# Side-chain replacements in a nanobody against a putative response regulator

The target, a putative response regulator from Gammaproteobacteria: MRHINILVAEDQEDKSNAIVSVLRDKYPDVHFEYSVSYSGTAKKIKSQQFDIIILDMSMPNFDPKPGGKPSLKALAGKDIMTKMQYRKVSVPVIVVTQFDIFGRHSDAVSIDKLSVDLKKDFPEIFRGCVYYNTQSKSWEQELLKVTSEIING

The starting binder, a 123-residue nanobody: QVQLQESGGGLVQAGGSLRLSCTTSGLTSSDYAMSWFRQAPGEEREFVGAIERDDDDTDYADSVKGRFTISRDNAKNTFYLQMNSLKTEDTAVYYCAAGEEYFLYSAEDADYWGQGTQVTVSS

Structure prediction before any mutation:
């Protein structure tokens, strides 16, 4: 039996662990790979095959190095999907995004707008957008819903 | 101010080689992707190839893949397009472009353009 391989492209370790915990609980045989930057994510997608990519919209441009502070890339997830589309890599992508911490609200309208834009721009690969919020468990149910739709067809 | 200047264009026989240069000023290399586009008379500007903003990863149009190579020399603030096995279909004005995307695939996403350099491939 072929195992499902999921790439979790996320620079925040606690968020990555939470995502993995939710998915492993329902799908105990799933294999996970990790990336923490735009550059690292692009390299893994180029060199390996995945069944699902869990993708943050914001990530550092490159992996951390001693003494350096990588720049945050606010549109890293969009640029990953743009590269995938040009290279004809049609792996399903679930976007997991969070609230703008500078006072901007991400509400249902914001999430719907982002989803509409990504579906328009990346119709072959974008499968859904999940709002990550540590104050609620609703994102877990939404993540499982989108994931089950990809796995069960 | 960001400025891009192409050079190295000219007349070359089919099967020959040519190297284009794009000298940049006012760029911080980590902030911009660089791409080459070309435009034949009466046609739309077409993507030729790109080099990633923070890395040396490259992509090429299918029509030039295997024949053209993009590289850069950050010490000289210069990007190159090495064109080998040239065909008459490669005749065009070649433009370098810069954009804030990690890869610049589309002309409408470019923030800066050079003036262009003519490449003519004779049979």
């Amino acid at each position: 039996m072929r195992h499902i391989n999921i790439l979790v492209a996320e620079d925040q370790e606690d968020k990555s662990n939470a995502i993995v915990s939710v998915l492993r609980d329902k799908y105990p045989d799933v294999h996970f790979e990790y990336s923490v930057s735009y550059s690292g994510t692009a390299k893994k997608i180029k060199s390996q095959q995945f069944d699902i990519i869990i993708l943050d919209m914001s990530m550092p441009n490159f992996d951390p190095k001693p003494g350096g502070k990588p720049s945050l890339k606010a549109l890293a997830g969009k640029d990953i999907m743009t590269k995938m589309q040009y290279r004809k890599v049609s792996v399903p992508v679930i976007v997991v995004t969070q609230f703008d911490i500078f006072g901007r609200h991400s509400d249902a309208v914001s999430i719907d707008k982002l989803s509409v834009d990504l579906k328009k721009d990346f119709p072959e690969i974008f499968r859904g957008c999940v709002y990550y919020n540590t104050q609620s468990k609703s994102w877990e149910q939404e993540l499982l819903k989108v994931t089950s739709e990809i796995i069960n067809g | 101010q960001v400025q891009l200047q192409e050079s190295g264009g000219g007349l070359v026989q089919a099967g020959g080689s040519l190297r284009l240069s794009c000298t940049t000023s006012g760029l911080t290399s980590s902030d911009y992707a660089m791409s080459w586009f070309r435009q034949a008379p009466g046609e739309e500007r077409e993507f030729v190839g790109a080099i990633e903003r923070d890395d040396d990863d490259t992509d090429y149009a299918d029509s030039v893949k295997g024949r053209f190579t993009i590289s850069r020399d950050n010490a000289k603030n210069t990007f190159y397009l090495q064109m080998n096995s040239l065909k008459t279909e490669d005749t065009a004005v070649y433009y370098c472009a810069a954009g804030e995307e990690y890869f610049l695939y589309s002309a409408e996403d470019a923030d800066y353009w050079g003036q262009g350099t003519q490449v003519t491939v004779s049979s």

The target site comprises helical residues Tyr38, Ser39, Ala42, Lys43, Lys46, Lys78, Asp79, Thr82, Lys83, Tyr86 and Arg87, and loop residues Asn61, Phe62, Ser71, Lys73, Ala74 and Leu75. Numbering is sequential along each chain and follows no antibody scheme.

All structures and binding outcomes here are computed, not measured. Each variant is built on and compared with the template, the best design so far. Replacements are always in the binder.

## Variant 1: p.Phe103Leu and p.Ser106Lys

Both residues lie in CDR3 and have no assignable contacts, since the starting binder cannot be placed reliably. Predicted affinity following the replacements turns out higher, and this variant becomes the template.

Leu103 rests against target Lys83, while Lys106 finds no steady partner. Leucine may suit the hydrocarbon stem of the target lysine, but the two effects cannot be separated here.

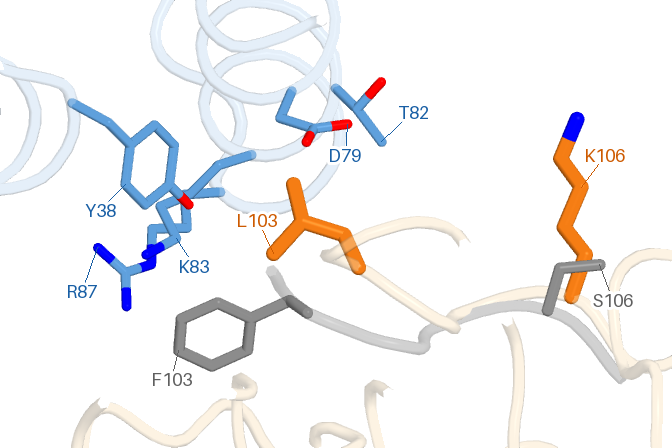
p.Phe103Leu and p.Ser106Lys near target Asp79, Thr82 and Lys83, with old side chains gray, new ones orange and target residues blue. Each close-up shows one of several predicted models, with close polar atoms joined by dashes; the text goes by what most predictions agree on, which may be fewer bonds.

## Variant 2: p.Glu52Asp and p.Tyr102Gln

Glu52 in CDR2 lies against target Tyr38, hydrogen-bonds to it and forms a salt bridge with Lys83. Tyr102 in CDR3 touches target Asn61 and Lys73. Once both are replaced, the binder is predicted to grip more tightly, and this becomes the template.

Asp52 keeps the same interactions with a shorter side chain. Gln102 meets target Tyr38 and Asp79, and binder Asp54 gains contact with Asn61. Smaller residues may let the loops sit closer, though either replacement could be responsible.

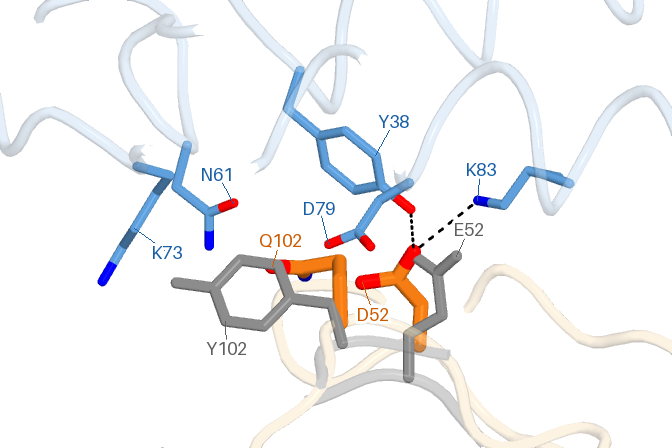
p.Glu52Asp and p.Tyr102Gln with target Tyr38, Asn61, Lys73, Asp79 and Lys83.

## Variant 3: p.Glu101Asp

Glu101 in CDR3 makes no steady target contact. With this replacement, the modelled complex holds about as well as before, and the template stays.

Asp101 is equally unengaged. Shortening an acid that has no partner apparently matters little.

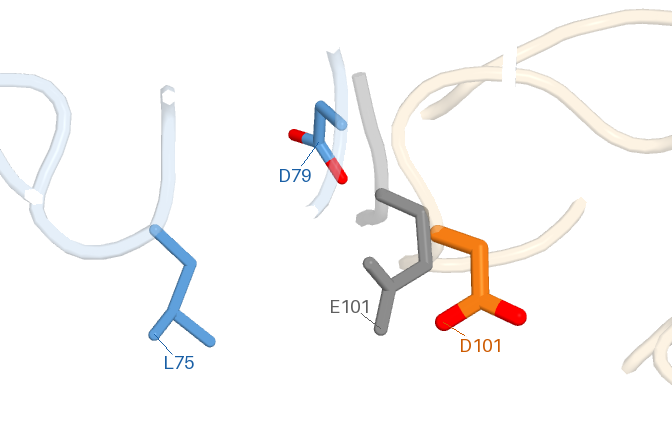
p.Glu101Asp with target Leu75 and Asp79.

## Variant 4: p.Asp52Lys and p.Leu103Lys

Asp52 engages target Tyr38 and Lys83, and Leu103 also leans on Lys83. The binder with both lysines is predicted to underperform the template by a wide margin.

No dependable binding geometry remains. Removing a salt bridge and placing positive charges beside target Lys83 probably turns attraction into repulsion.

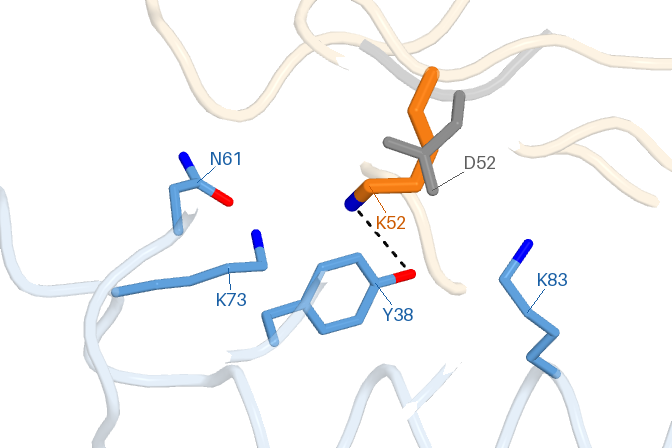
p.Asp52Lys with target Tyr38, Asn61, Lys73 and Lys83.

## Variant 5: p.Asp54Pro and p.Asp57Ser

In CDR2, Asp54 hydrogen-bonds to target Asn61 and touches Phe62, while Asp57 forms salt bridges with Lys46, Lys83 and Arg87. Computed affinity following these replacements is lower, so neither is kept.

Pro54 contacts target Tyr38 and Phe62, Ser57 offers only a hydrogen bond to Lys83, and binder Gln102 loses Tyr38. The missing salt bridges are a plausible cause, although proline may also constrain the loop.

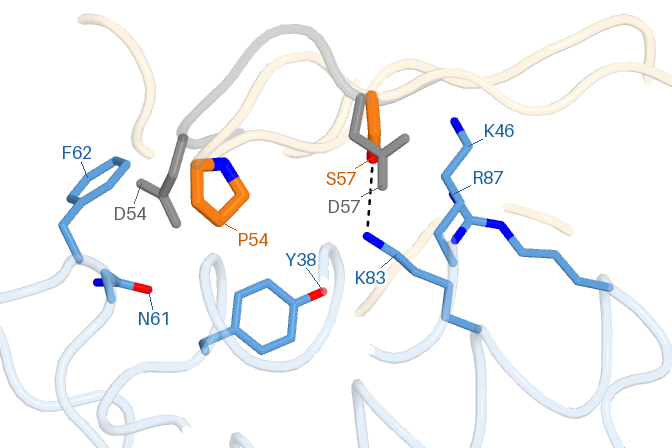
p.Asp54Pro and p.Asp57Ser with target Tyr38, Lys46, Asn61, Phe62, Lys83 and Arg87.

## Variant 6: p.Thr58Asp and p.Gln102Ile

Thr58 in CDR2 only grazes target Lys46 and Arg87, and Gln102 lies against Tyr38 and Asp79. Once these replacements are made, the expected grip is looser than the template's.

Asp58 merely brushes Arg87, so the added charge buys no salt bridge. Ile102 retains Asp79 but loses Tyr38. A branched hydrocarbon may suit this polar spot poorly, but Asp58 could share the cost.

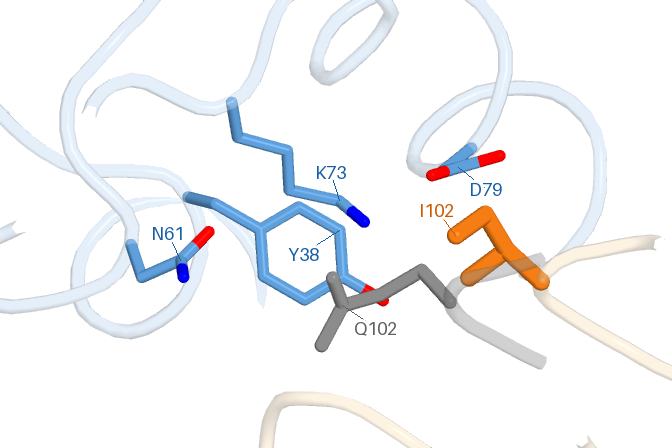
p.Gln102Ile with target Tyr38, Asn61, Lys73 and Asp79.

## Variant 7: p.Asp59Ser

Asp59 in CDR2 sits against target Tyr86 and Arg87 and forms a salt bridge with the arginine. Owing to this replacement, the predicted complex weakens greatly, and the template stands.

The binder's placement becomes uncertain. Serine is short and neutral, so the result suggests that the charge pair with Arg87 is an anchor.

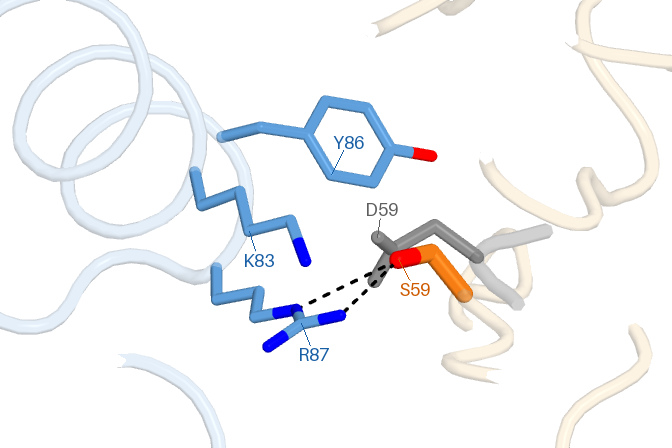
p.Asp59Ser with target Lys83, Tyr86 and Arg87.

## Variant 8: p.Thr58Asp and p.Leu103Tyr

Thr58 has only glancing contact with target Lys46 and Arg87, and Leu103 rests on Lys83. The binder with these replacements is predicted to fall short of the template.

Tyr103 keeps the Lys83 contact and adds a hydrogen bond to it, while Asp58 again just skims Arg87. An extra hydrogen bond therefore guarantees nothing. The ring may be too bulky, or the cost may come from Asp58, which variant 6 shares.

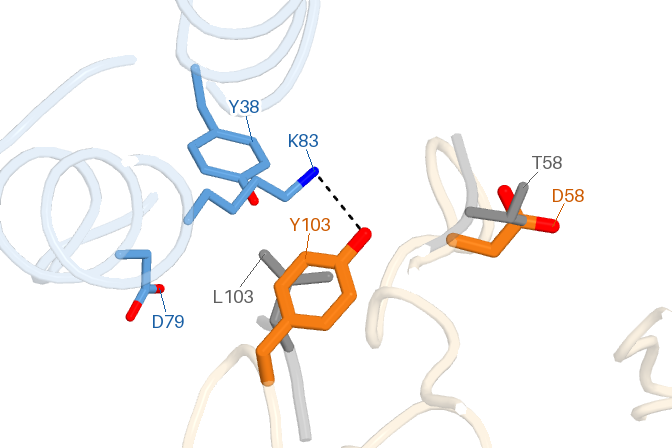
p.Thr58Asp and p.Leu103Tyr with target Tyr38, Asp79 and Lys83.

## Variant 9: p.Asp54Leu

Asp54 touches target Asn61 and Phe62, with a hydrogen bond to the former. Predicted affinity following the replacement is essentially unchanged, and the template is retained.

Leu54 spreads across target Tyr38, Asn61, Phe62 and Lys73, but the hydrogen bond goes and binder Gln102 loses Tyr38. Gains and losses may cancel, and an acid appears dispensable here.

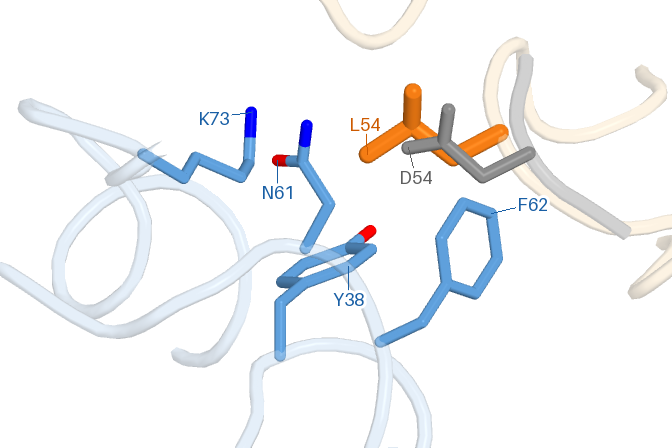
p.Asp54Leu with target Tyr38, Asn61, Phe62 and Lys73.

## Variant 10: p.Asp54Leu, p.Asp55Gln and p.Tyr105Lys

Asp54 meets target Asn61 and Phe62, its CDR2 neighbour Asp55 hydrogen-bonds to Ser39, and Tyr105 in CDR3 lies against Thr82 and Tyr86. Once all three are replaced, the binder is expected to hold far more loosely than the template.

It no longer docks convincingly. Leu54 alone is tolerated, which points to the other replacements. Lys105 plausibly hurts by trading an aromatic surface for a positive charge near a basic helix, but Gln55 cannot be excluded.

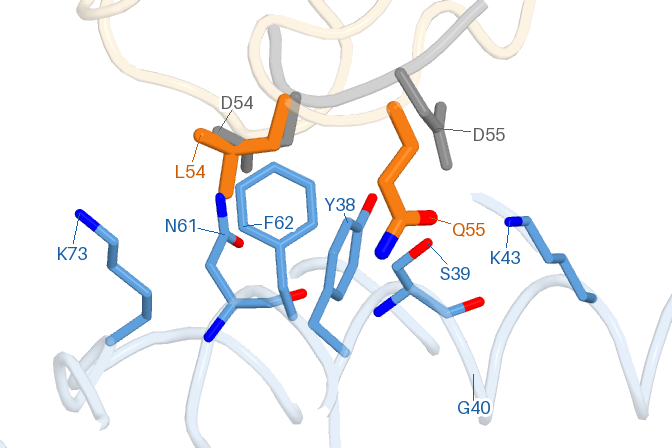
p.Asp54Leu and p.Asp55Gln, laid onto the template's pose, with target Tyr38, Ser39, Asn61 and Phe62.

## Variant 11: p.Arg53Trp, p.Asp55Gln and p.Asp59Asn

Arg53 in CDR2 sits near the like charge of target Lys73. Asp55 bonds to target Ser39, and Asp59 pairs with Arg87 beside Tyr86. Owing to these replacements, the modelled complex weakens sharply, and none is carried forward.

No reliable arrangement emerges. Asparagine keeps the shape of Asp59 without its charge, which could suffice to explain the loss given variant 7. Trp53 and Gln55 may also contribute.

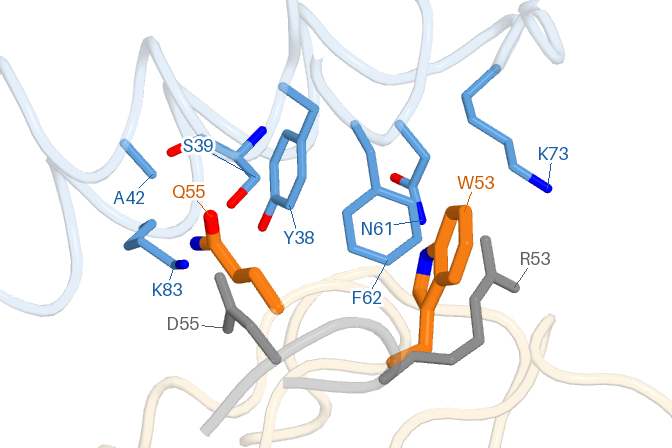
p.Arg53Trp and p.Asp55Gln, laid onto the template's pose, with target Tyr38, Ser39 and Lys73.

## Variant 12: p.Asp52Ala

Asp52 hydrogen-bonds to target Tyr38 and pairs with Lys83. The binder with alanine here is predicted to perform far below the template.

Its position on the target is unresolved. Alanine adds neither bulk nor repulsion, so the loss probably reflects the missing carboxylate, present in both Glu52 and Asp52.

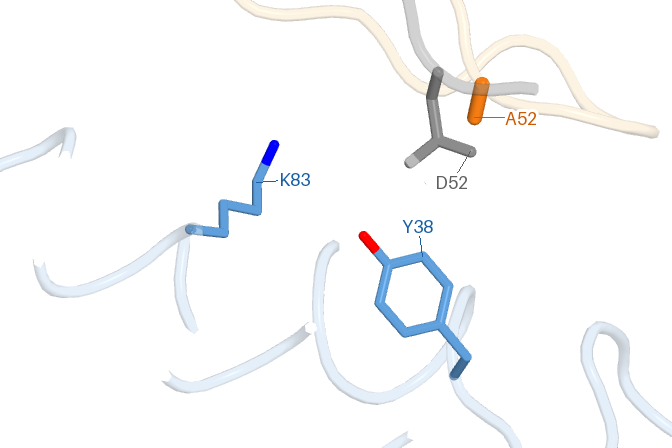
p.Asp52Ala with target Tyr38 and Lys83.

## Variant 13: p.Asp57His

Asp57 forms salt bridges with target Lys46, Lys83 and Arg87. Computed affinity following the replacement is much lower, and the template is unchanged.

The binder has no well-defined placement. Histidine is larger and mostly neutral, so it probably neither fits nor balances this positive cluster. Variant 5 is consistent with a need for negative charge here.

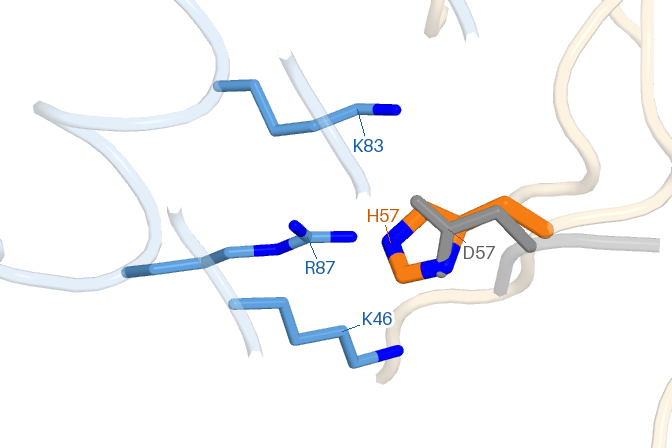
p.Asp57His, laid onto the template's pose, with target Lys46, Lys83 and Arg87.

## Variant 14: p.Arg53Pro and p.Gln102Tyr

Arg53 lies close to target Lys73, and Gln102 touches Tyr38 and Asp79. Once both are replaced, the predicted grip is far looser, and the variant is dropped.

No trustworthy complex forms, despite the removal of a like-charge pairing. Tyr102 is compatible with docking in variant 1, so distortion of CDR2 by proline is a reasonable but unisolated suspect.

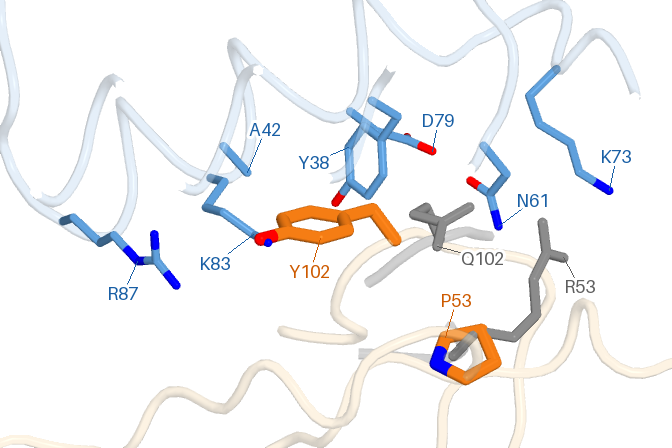
p.Arg53Pro and p.Gln102Tyr, laid onto the template's pose, with target Tyr38, Asn61, Lys73 and Asp79.

## Variant 15: p.Asp54Ala

Asp54 hydrogen-bonds to target Asn61 and rests against Phe62. Owing to this replacement, the predicted complex strengthens, and the variant becomes the template.

Ala54 nestles against target Tyr38 and Ser39. Binder Arg53 gains a salt bridge with target Asp79, while Gln102 stops leaning on Tyr38 and Asp79. Since leucine brings no gain, small size seems more useful than hydrophobicity alone, perhaps letting CDR2 resettle.

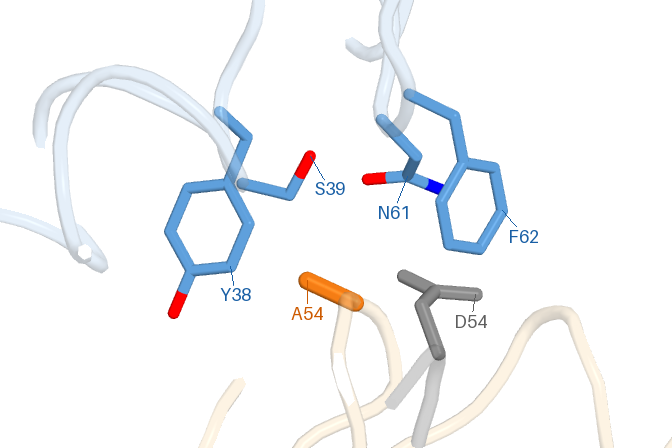
p.Asp54Ala with target Tyr38, Ser39, Asn61 and Phe62.

## Variant 16: p.Met34Val, p.Asp55Ala and p.Leu104Ile

Met34 in CDR1 and Leu104 in CDR3 have no steady target contacts, and Asp55 now only skirts target Ser39 and Lys43. The binder with these replacements is predicted to outbind the template and takes its place.

Ala55 lies against target Tyr38, while Val34 and Ile104 remain unengaged. Binder Asp52 adds close contact with Lys83, and Leu103 with Asp79. The Arg53 salt bridge disappears, as does packing of Ala54 against target Ser39 and Tyr105 against Lys83. A methyl group beside the tyrosine ring may help, but indirect effects of Val34 or Ile104 are also possible.

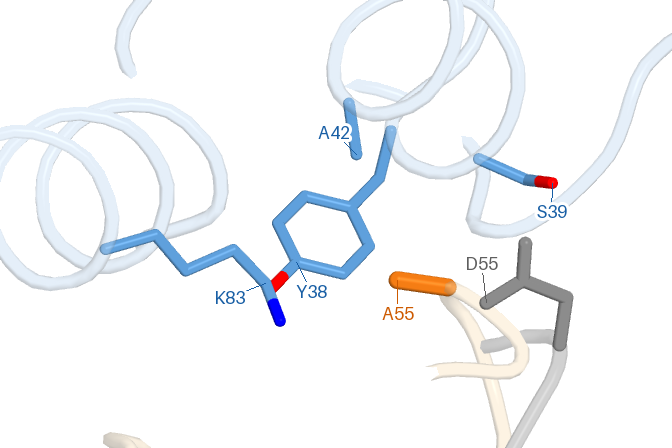
p.Asp55Ala, with the old binder laid onto the new pose, near target Tyr38, Ser39, Ala42 and Lys83.

## Variant 17: p.Leu103Ile

Leu103 touches target Asp79 and Lys83, and its backbone hydrogen-bonds to Asp79. Predicted affinity following the replacement turns out far lower, so the template stays.

The binder shifts. Ile103 keeps only Lys83, and Gln102 comes against target Tyr38, Lys73 and Asp79. Isoleucine matches leucine in size but branches next to the backbone, which may disturb the fit against Asp79.

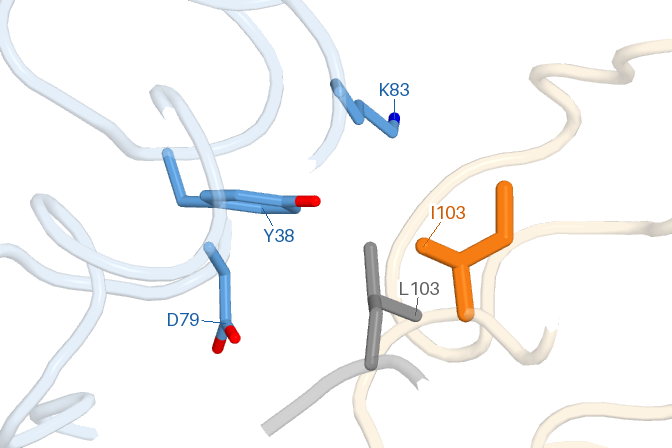
p.Leu103Ile with target Tyr38, Asp79 and Lys83.

## Variant 18: p.Leu103Phe

This replacement restores the starting residue where Leu103 engages target Asp79 and Lys83. Once it is made, the binder is expected to grip far more loosely than the template.

Phe103 touches Lys83 but loses Asp79, including the backbone hydrogen bond. Binder Asp52 loses its packing against Lys83, while Gln102 gains Tyr38. The ring probably fits this space poorly, in keeping with variants 1 and 8.

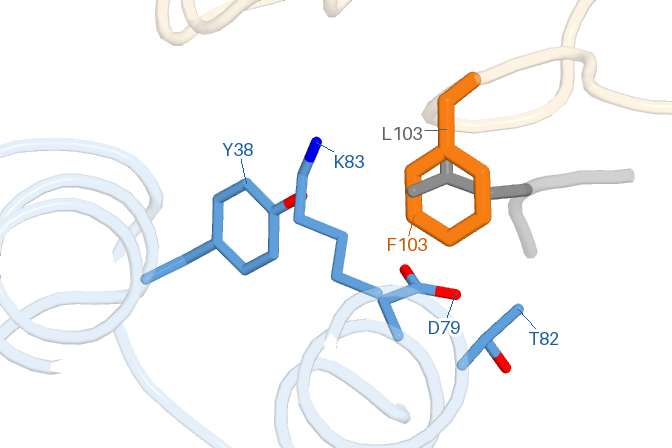
p.Leu103Phe with target Tyr38, Asp79, Thr82 and Lys83.

## The resulting design

The best design overall is variant 16: QVQLQESGGGLVQAGGSLRLSCTTSGLTSSDYAVSWFRQAPGEEREFVGAIDRAADDTDYADSVKGRFTISRDNAKNTFYLQMNSLKTEDTAVYYCAAGEEQLIYKAEDADYWGQGTQVTVSS

It carries p.Met34Val, p.Glu52Asp, p.Asp54Ala, p.Asp55Ala, p.Tyr102Gln, p.Phe103Leu, p.Leu104Ile and p.Ser106Lys. It is predicted to bind far better than the starting binder, with a confidently modelled interface.

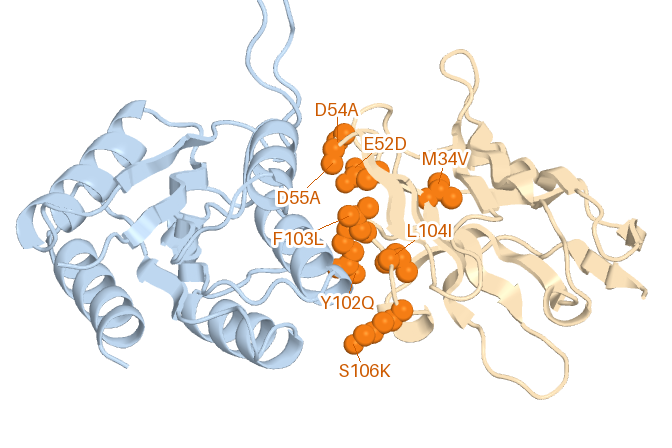
The whole final complex, with the target pale blue, the binder pale orange and side chains that differ from the start as orange spheres.

## What this target wants

The predictions favor acids in CDR2 facing the target's basic helix. Binder Asp52 pairs with target Lys83 and hydrogen-bonds to Tyr38, Asp57 bridges Lys83 and Arg87, and Asp59 pairs with Arg87. Placement seems to matter more than net charge, since both variants adding an acid at 58 fare worse.

Beside target Tyr38, they favor small neutral residues: Ala54, whose backbone bonds to Ser39, and less certainly Ala55. In CDR3 they favor leucine at 103, fitted against target Asp79 and Lys83. Binder Gln102 hydrogen-bonds to target Lys78, and Tyr105 covers Thr82 and Tyr86, though neither is tested alone. Framework Phe47 and the backbone of Tyr60 also meet target Tyr86.

The predictions argue against removing the acids at binder positions 52, 57 and 59, and against isoleucine or phenylalanine at 103. On weaker evidence from combined replacements, they also disfavor lysines facing the basic helix and prolines in CDR2.